Mutational analysis of a minibinder against a fungal protein domain

The target is a ribosomal protein/NADH dehydrogenase domain-containing protein from Sordariomyceta.

Target sequence: MSGKYAFTKALKEVRFLFCQTGEHSAATRSFVARAYPTMKKNNPQTPILLREAAGTLPKVYARYEFGVEKSQSLEGLSDKQIEDTVTTLVKNGA

Starting binder sequence: SRLLPYYDKAWKVLLSGKSKKEVREAAALMRRNFKKIFKKLGISERESREFFEWLRAFKNLMLERQ

This is the structural model for those sequences.
């Protein structure tokens, strides 16, 4: 029924941290650029926050109901590996 | 969400930019125009902030590709 990146109902917020220019964040920037439109279109009520900071290593946070929060480093991952990691967090809840 | 058409418009416009100047000008124009529209529509400050933070980040991604 839902398209790509259908978020679990338990998911309340997703946050991406990355460096605007650093090579260590290049794959994360690429993923966000291509995937954000679809994620927002398919999950219009779920906040998807982008936080850019100089020198920060790339990371994704997922906040769920009942105060549960999970995070995963995206450093060193390819665009595809980042997609798989994010998909697990947003669809499966951990 | 009432903002989906504006997300659609913004990424199409910024993806089509062919120079840093075009990308900067397009982003600035959309920020000004969409701020006025979102106010008229009664879009919450939180939802507006989410949109404009994304717009800034996406513009910066497009500038880097130039």
């Amino acid at each position: 029924m839902s398209g790509k990146y259908a978020f679990t109902k338990a998911l309340k917020e997703v946050r991406f941290l990355f460096c605007q220019t650093g090579e260590h964040s290049a794959a994360t920037r690429s993923f966000v650029a291509r995937a954000y439109p679809t994620m927002k279109k398919n999950n219009p009520q779920t906040p998807i926050l982008l936080r850019e900071a100089a020198g920060t290593l790339p990371k994704v946070y997922a906040r769920y109901e009942f105060g549960v929060e999970k995070s995963q480093s995206l450093e060193g991952l390819s665009d595809k590996q980042i997609e798989d990691t994010v998909t697990t967090l947003v669809k499966n809840g951990a | 969400s009432r903002l989906l058409p504006y997300y659609d418009k913004a990424w199409k416009v910024l993806l089509s930019g062919k120079s840093k100047k075009e990308v900067r000008e397009a982003a600035a124009l959309m920020r000004r125009n969409f701020k006025k529209i979102f106010k008229k529509l009664g879009i919450s400050e939180r939802e507006s902030r989410e949109f404009f933070e994304w717009l800034r980040a996406f513009k910066n991604l497009m500038l880097e590709r130039q």

All structures and outcomes here are computed predictions that have not been tested experimentally.

Round 1 introduces D8N/K40E, and engagement with the target likely intensifies. Neither binder position, in helices 1 and 2 respectively, touches the target steadily before or after. Both mutations change the binder's charge, but the contacts do not explain the gain. This variant becomes the parent sequence.

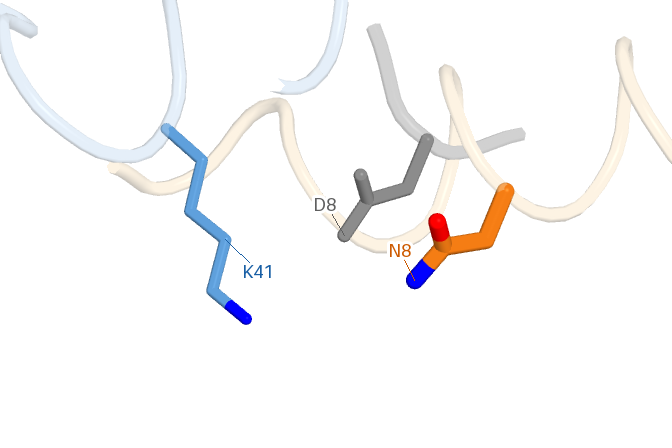
D8N near target K41, with the old side chain gray, the new one orange and target residues blue. Only one of the repeated predictions is pictured each time, with dashes for its possible hydrogen bonds; the text goes by what most predictions agree on, which may be fewer bonds.

In round 2, L4W/Y7L/F58Q/E64W produces much looser predicted binding than the parent sequence. In the parent, L4 lies against target K41, Y7 against Y36, P37 and K40, and F58 against A33, while E64 forms a salt bridge with target R29. The variant has no reliable placement, so the loss cannot be divided among these sites. The parent is retained.

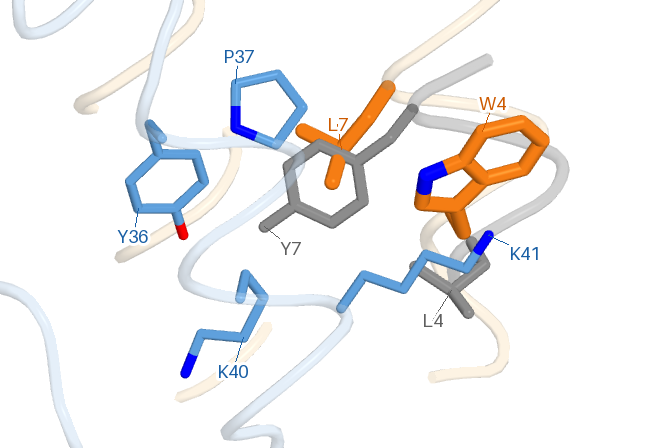
Y7L and L4W with target Y36, P37, K40 and K41.

Round 3 tests L4F/R46Q/F58H/E64K, which is expected to weaken binding greatly. No dependable complex emerges. Binder R46 only grazes target P47 in the parent, whereas the other positions make firmer contacts. E64K could turn the attraction to target R29 into repulsion, although its effect is not isolated.

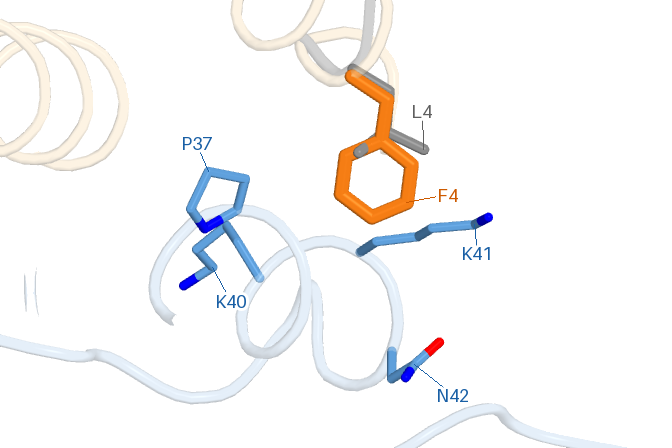
L4F overlaid on the parent pose, with target P37, K40, K41 and N42.

The round 4 binder, with L4F/Y7Q/E50R/N60T, is a far weaker predicted hit than the parent sequence. Its position on the target is uncertain. Binder E50, in helix 3, normally pairs with target K40 and hydrogen bonds to the I48 backbone, so arginine may be poorly suited there. The simultaneous loss of the Y7 ring could also contribute.

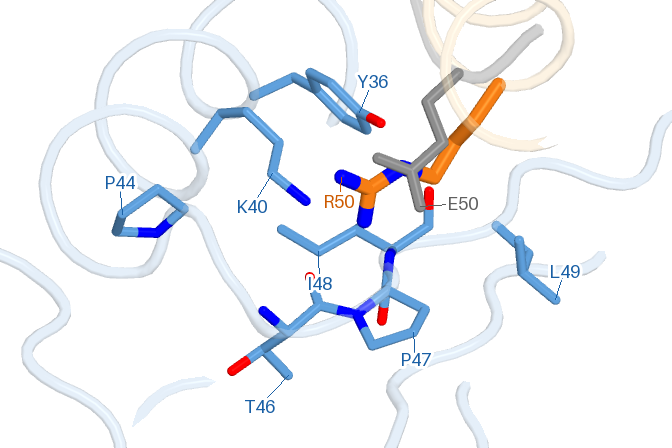
E50R overlaid on the parent pose, with target K40, I48 and L49.

With F58M in round 5, the modelled binder holds the target less firmly. Methionine still meets target A33, but binder L61 loses that residue and W11 moves from target P37 to A33. New contacts from binder W54 to target L50 and from N60 to target E52 do not compensate. A rigid ring may organize this patch better than a flexible chain.

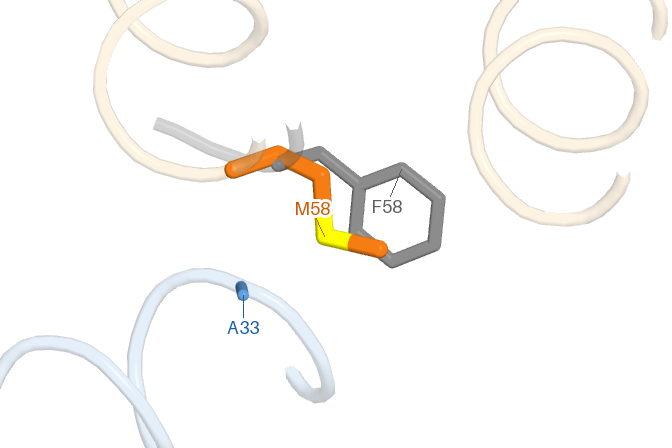
F58M with target A33.

Round 6 introduces W11M/E50W, and engagement likely fades sharply. In the parent, binder W11 rests on target R34 and P37. The mutations remove both this ring and the E50 carboxylate that pairs with target K40. With no credible arrangement for the complex, their effects cannot be separated.

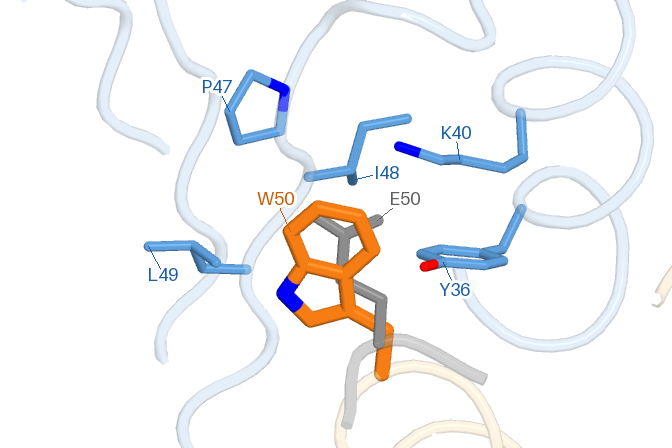
E50W with target Y36, K40, P47, I48 and L49.

In round 7, G17A/S48K produces looser predicted binding than the parent sequence. Binder position 17 lies in a loop and position 48 in helix 3, and neither has a steady target contact in either design. The contacts leave the decline unexplained.

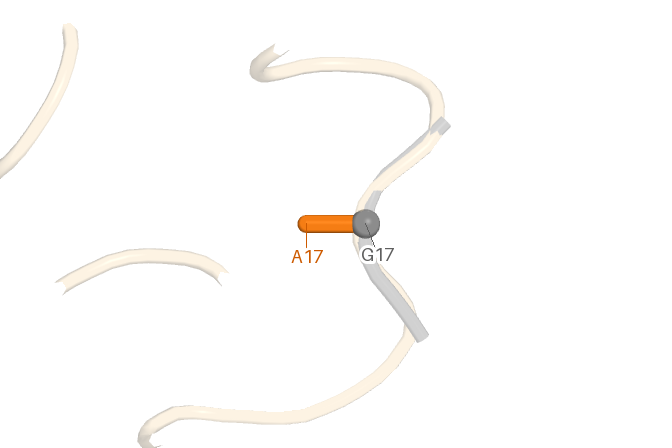
G17A, with no target residue close enough to be drawn.

Round 8 tests W54Q/R56D, which is expected to weaken binding greatly. Binder W54 covers target A33, Y36 and P37 and hydrogen bonds to the A33 backbone, while R56 pairs with target E52. The variant cannot be placed reliably. Lost aromatic surface and an acid facing an acid are both plausible causes.

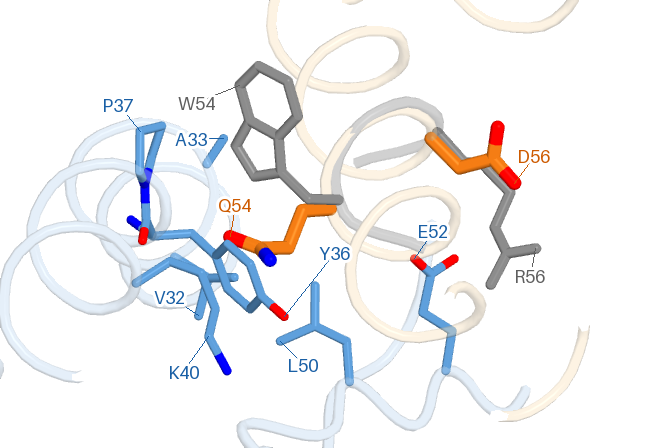
W54Q and R56D overlaid on the parent pose, with target A33, Y36, P37 and E52.

The round 9 binder, with Y7F/A57Q/L61V/E64M, is a far weaker predicted hit. Its pose is again unresolved. Glutamine may crowd the space between binder A57 and target A33, L50 and E52, and valine may not reach target S30 and A33 as L61 does. The Y7 hydroxyl and the charge facing target R29 also disappear.

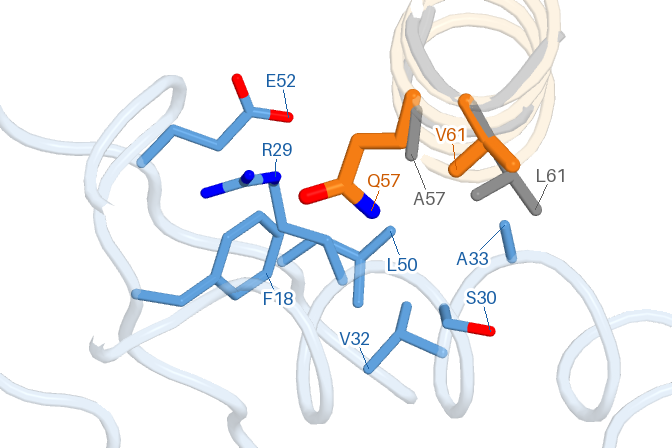
L61V and A57Q overlaid on the parent pose, with target S30, A33, L50 and E52.

With I43V/E50I/E53D/R56Q in round 10, the modelled binder holds the target much less firmly. It finds no well-defined position. Loop residue I43 has no steady contact to lose, but the other mutations remove the charges facing target K40 and E52 and shorten binder E53, which hydrogen bonds to the target L50 backbone. Together they probably disrupt the polar side of the interface.

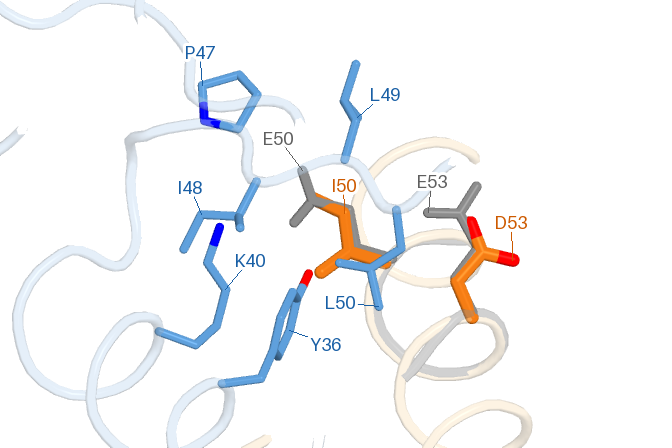
E50I and E53D overlaid on the parent pose, with target K40, I48, L49 and L50.

Round 11 introduces F58I/L61I, and engagement likely fades. Both original residues lean on target A33, whereas I58 has no steady contact and I61 only brushes target R29 and A33. Binder W54 also loses its backbone hydrogen bond. Isoleucine branches close to the main chain and may lack the reach needed here. The round 1 design remains the parent.

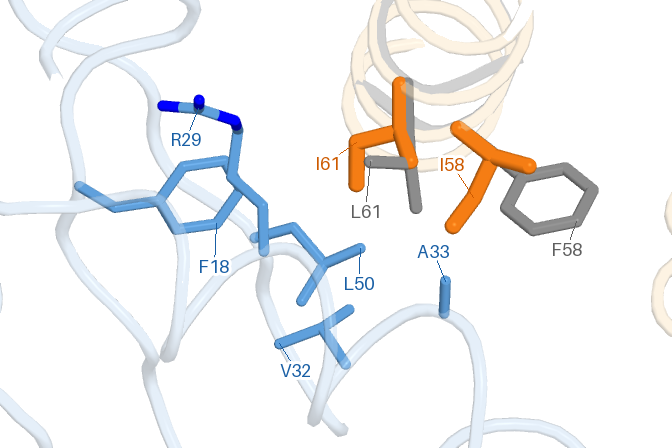
L61I and F58I, with the parent overlaid on the variant pose beside target R29, V32, A33 and L50.

In round 12, G17A/M30L/R49K/W54F produces much tighter predicted binding than the parent sequence. Binder positions 17 and 30 stay clear of the target, and K49 sits near the like-charged target R51. F54 keeps only the tryptophan's contact with target Y36, but binder W11 now reaches Y36 too, and F58 spans target A33, Y36, P37 and L50. The smaller ring may let its neighbors settle closer, although no mutation can be credited alone. All four are carried forward in the new parent.

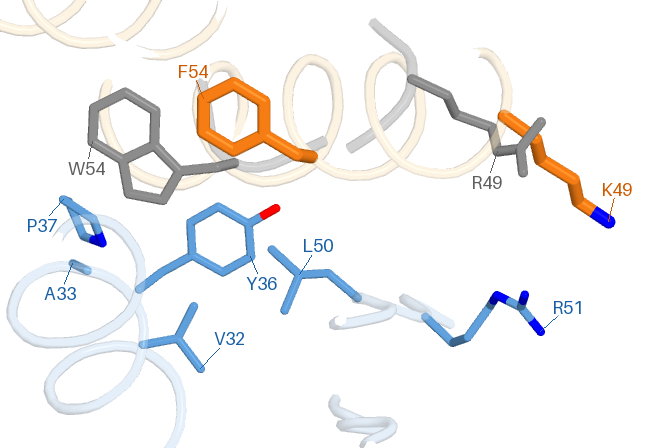
W54F and R49K with target A33, Y36, P37, L50 and R51.

Round 13 tests E25K/E53D/A57V/F58M, which is expected to weaken binding greatly. D53 loses the salt bridge that glutamate makes with target R51, and M58 trades broad packing for a glancing contact with target A33. V57 keeps target L50 but exchanges E52 for F18, while binder position 25 remains out of contact. The losses at 53 and 58 are the likeliest causes.

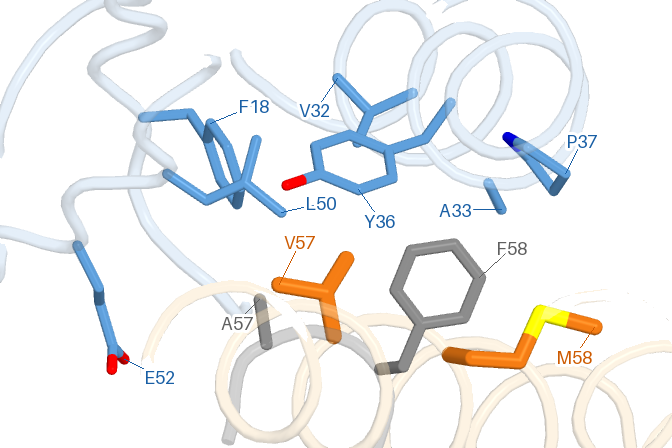
A57V and F58M with target F18, A33, Y36, L50 and E52.

The round 14 binder, with K49D/R56K/N60G/E64P, is a far weaker predicted hit than the parent sequence. D49 removes the like-charge pairing with target R51 but forms no steady contact. The R56 salt bridge and N60 hydrogen bond to target E52 vanish, as does the E64 bridge to target R29. Glycine and proline may also destabilize the end of helix 3.

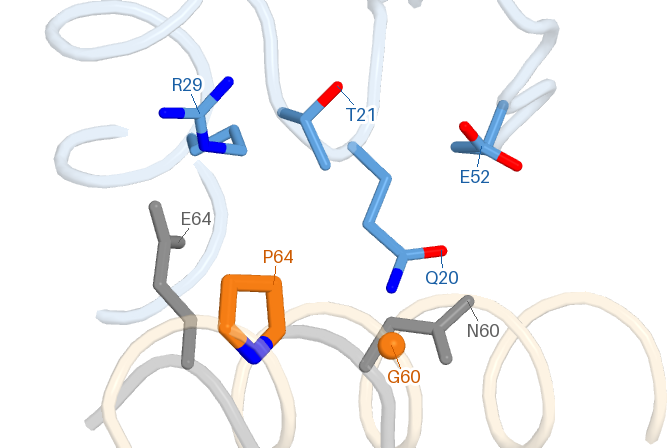
E64P and N60G with target Q20, R29 and E52.

With W11M/E53Y/F54W/L61F in round 15, the modelled binder holds the target much less firmly. M11 loses target Y36, and Y53 lies against target R51 without a salt bridge. W54 and F61 add contacts with target L50 and S30, respectively, yet binder F58 loses target Y36 and P37. The added bulk may keep the surfaces from fitting closely.

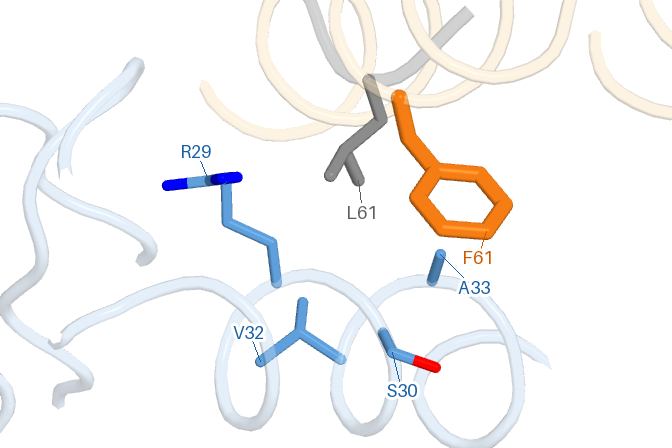
L61F with target R29, S30, V32 and A33.

Round 16 applies F58M alone to the current parent, and engagement likely fades sharply. The ring's contacts with target A33, Y36, P37 and L50 shrink to a faint touch on A33. Binder W11 also loses target Y36, and A57 loses target E52. The penalty exceeds that in round 5, plausibly because phenylalanine covers more of the target in this background.

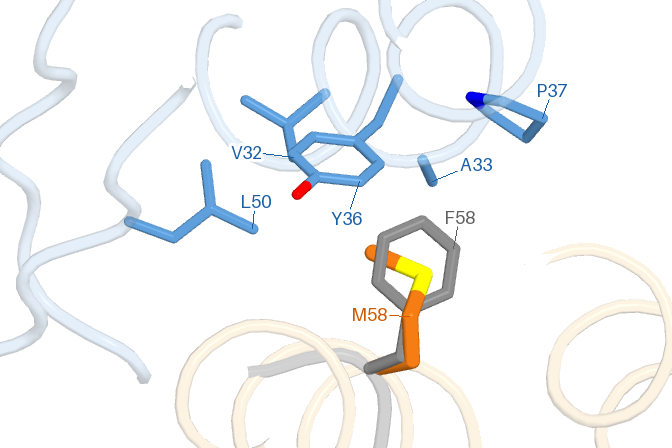
F58M with target V32, A33, Y36, P37 and L50.

In round 17, W11S produces predicted binding roughly equivalent to that of the parent sequence. Serine gives up target P37 but packs against Y36 and hydrogen bonds to it. The binder shifts, bringing L4 to target Q45 and P47 and moving Y7 from target Y36 and K40 to L49. These contacts may offset the missing ring. The parent keeps W11.

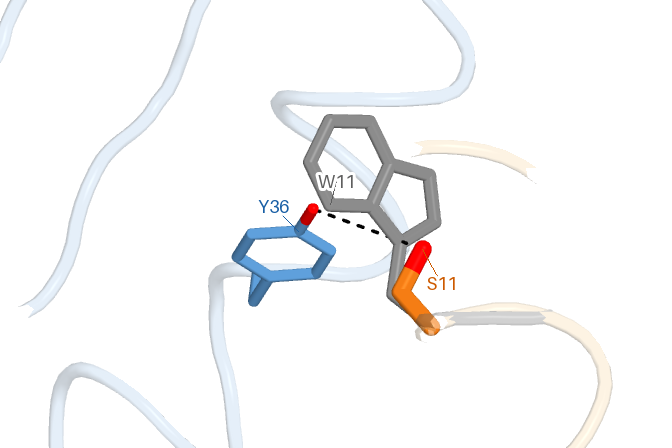
W11S, with the parent overlaid on the variant pose beside target Y36.

Round 18 tests E50D, which is expected to improve binding. The shorter acid stays against target L49 but leaves K40, P47 and the I48 backbone, forming a salt bridge with target R51 instead. Binder R46 gains a bridge to target E13 and L61 reaches target V32, although F58 loses target Y36 and L50. The new charge pairings probably outweigh those losses, and the mutation is kept.

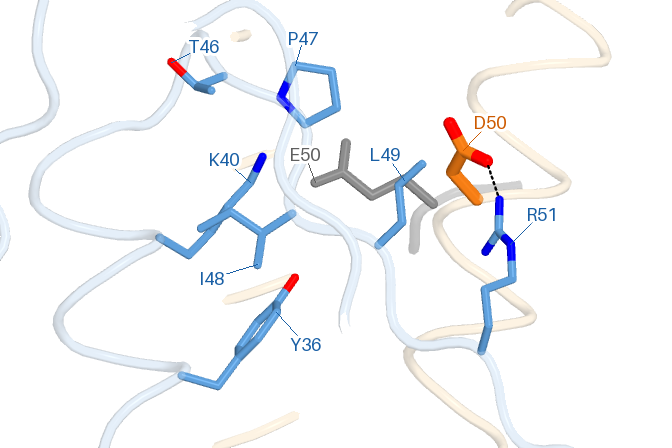
E50D with target K40, I48, L49 and R51.

The round 18 variant is the best design overall, with a confidently modelled interface and much stronger predicted binding than the starting binder. It carries D8N/G17A/M30L/K40E/R49K/E50D/W54F.

Final binder sequence: SRLLPYYNKAWKVLLSAKSKKEVREAAALLRRNFKKIFKELGISERESKDFFEFLRAFKNLMLERQ

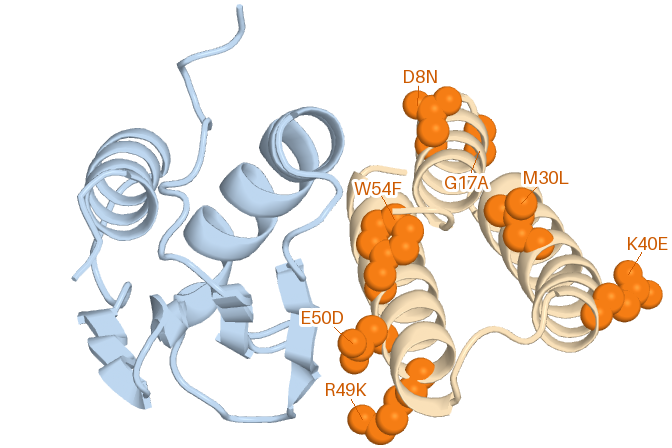
The final complex, with the target pale blue, the binder pale orange and side chains that differ from the start as orange spheres.

The predictions favor hydrophobic coverage of the target's helical face, with binder L4, Y7, W11 and F54 around target Y36, P37 and K40, and L61 on target R29, V32 and A33. Phenylalanine is preferred to methionine at binder position 58, even though it has no steady contact in the final model. Position 11 tolerates serine with a shift in pose. Evidence for F54, a small residue at 57 and leucine at 61 comes only from combined mutations.

Beside this patch, the predictions favor complementary charges. Binder D50 and E53 face target R51, R46 faces target E13, R56 and the neutral, polar N60 face target E52, and E64 faces target R29. Of these, only the preference for aspartate over glutamate at 50 is isolated. The models argue against removing or reversing these charges, against glycine and proline near the end of helix 3, and against replacing several interface residues together without preserving their chemistry.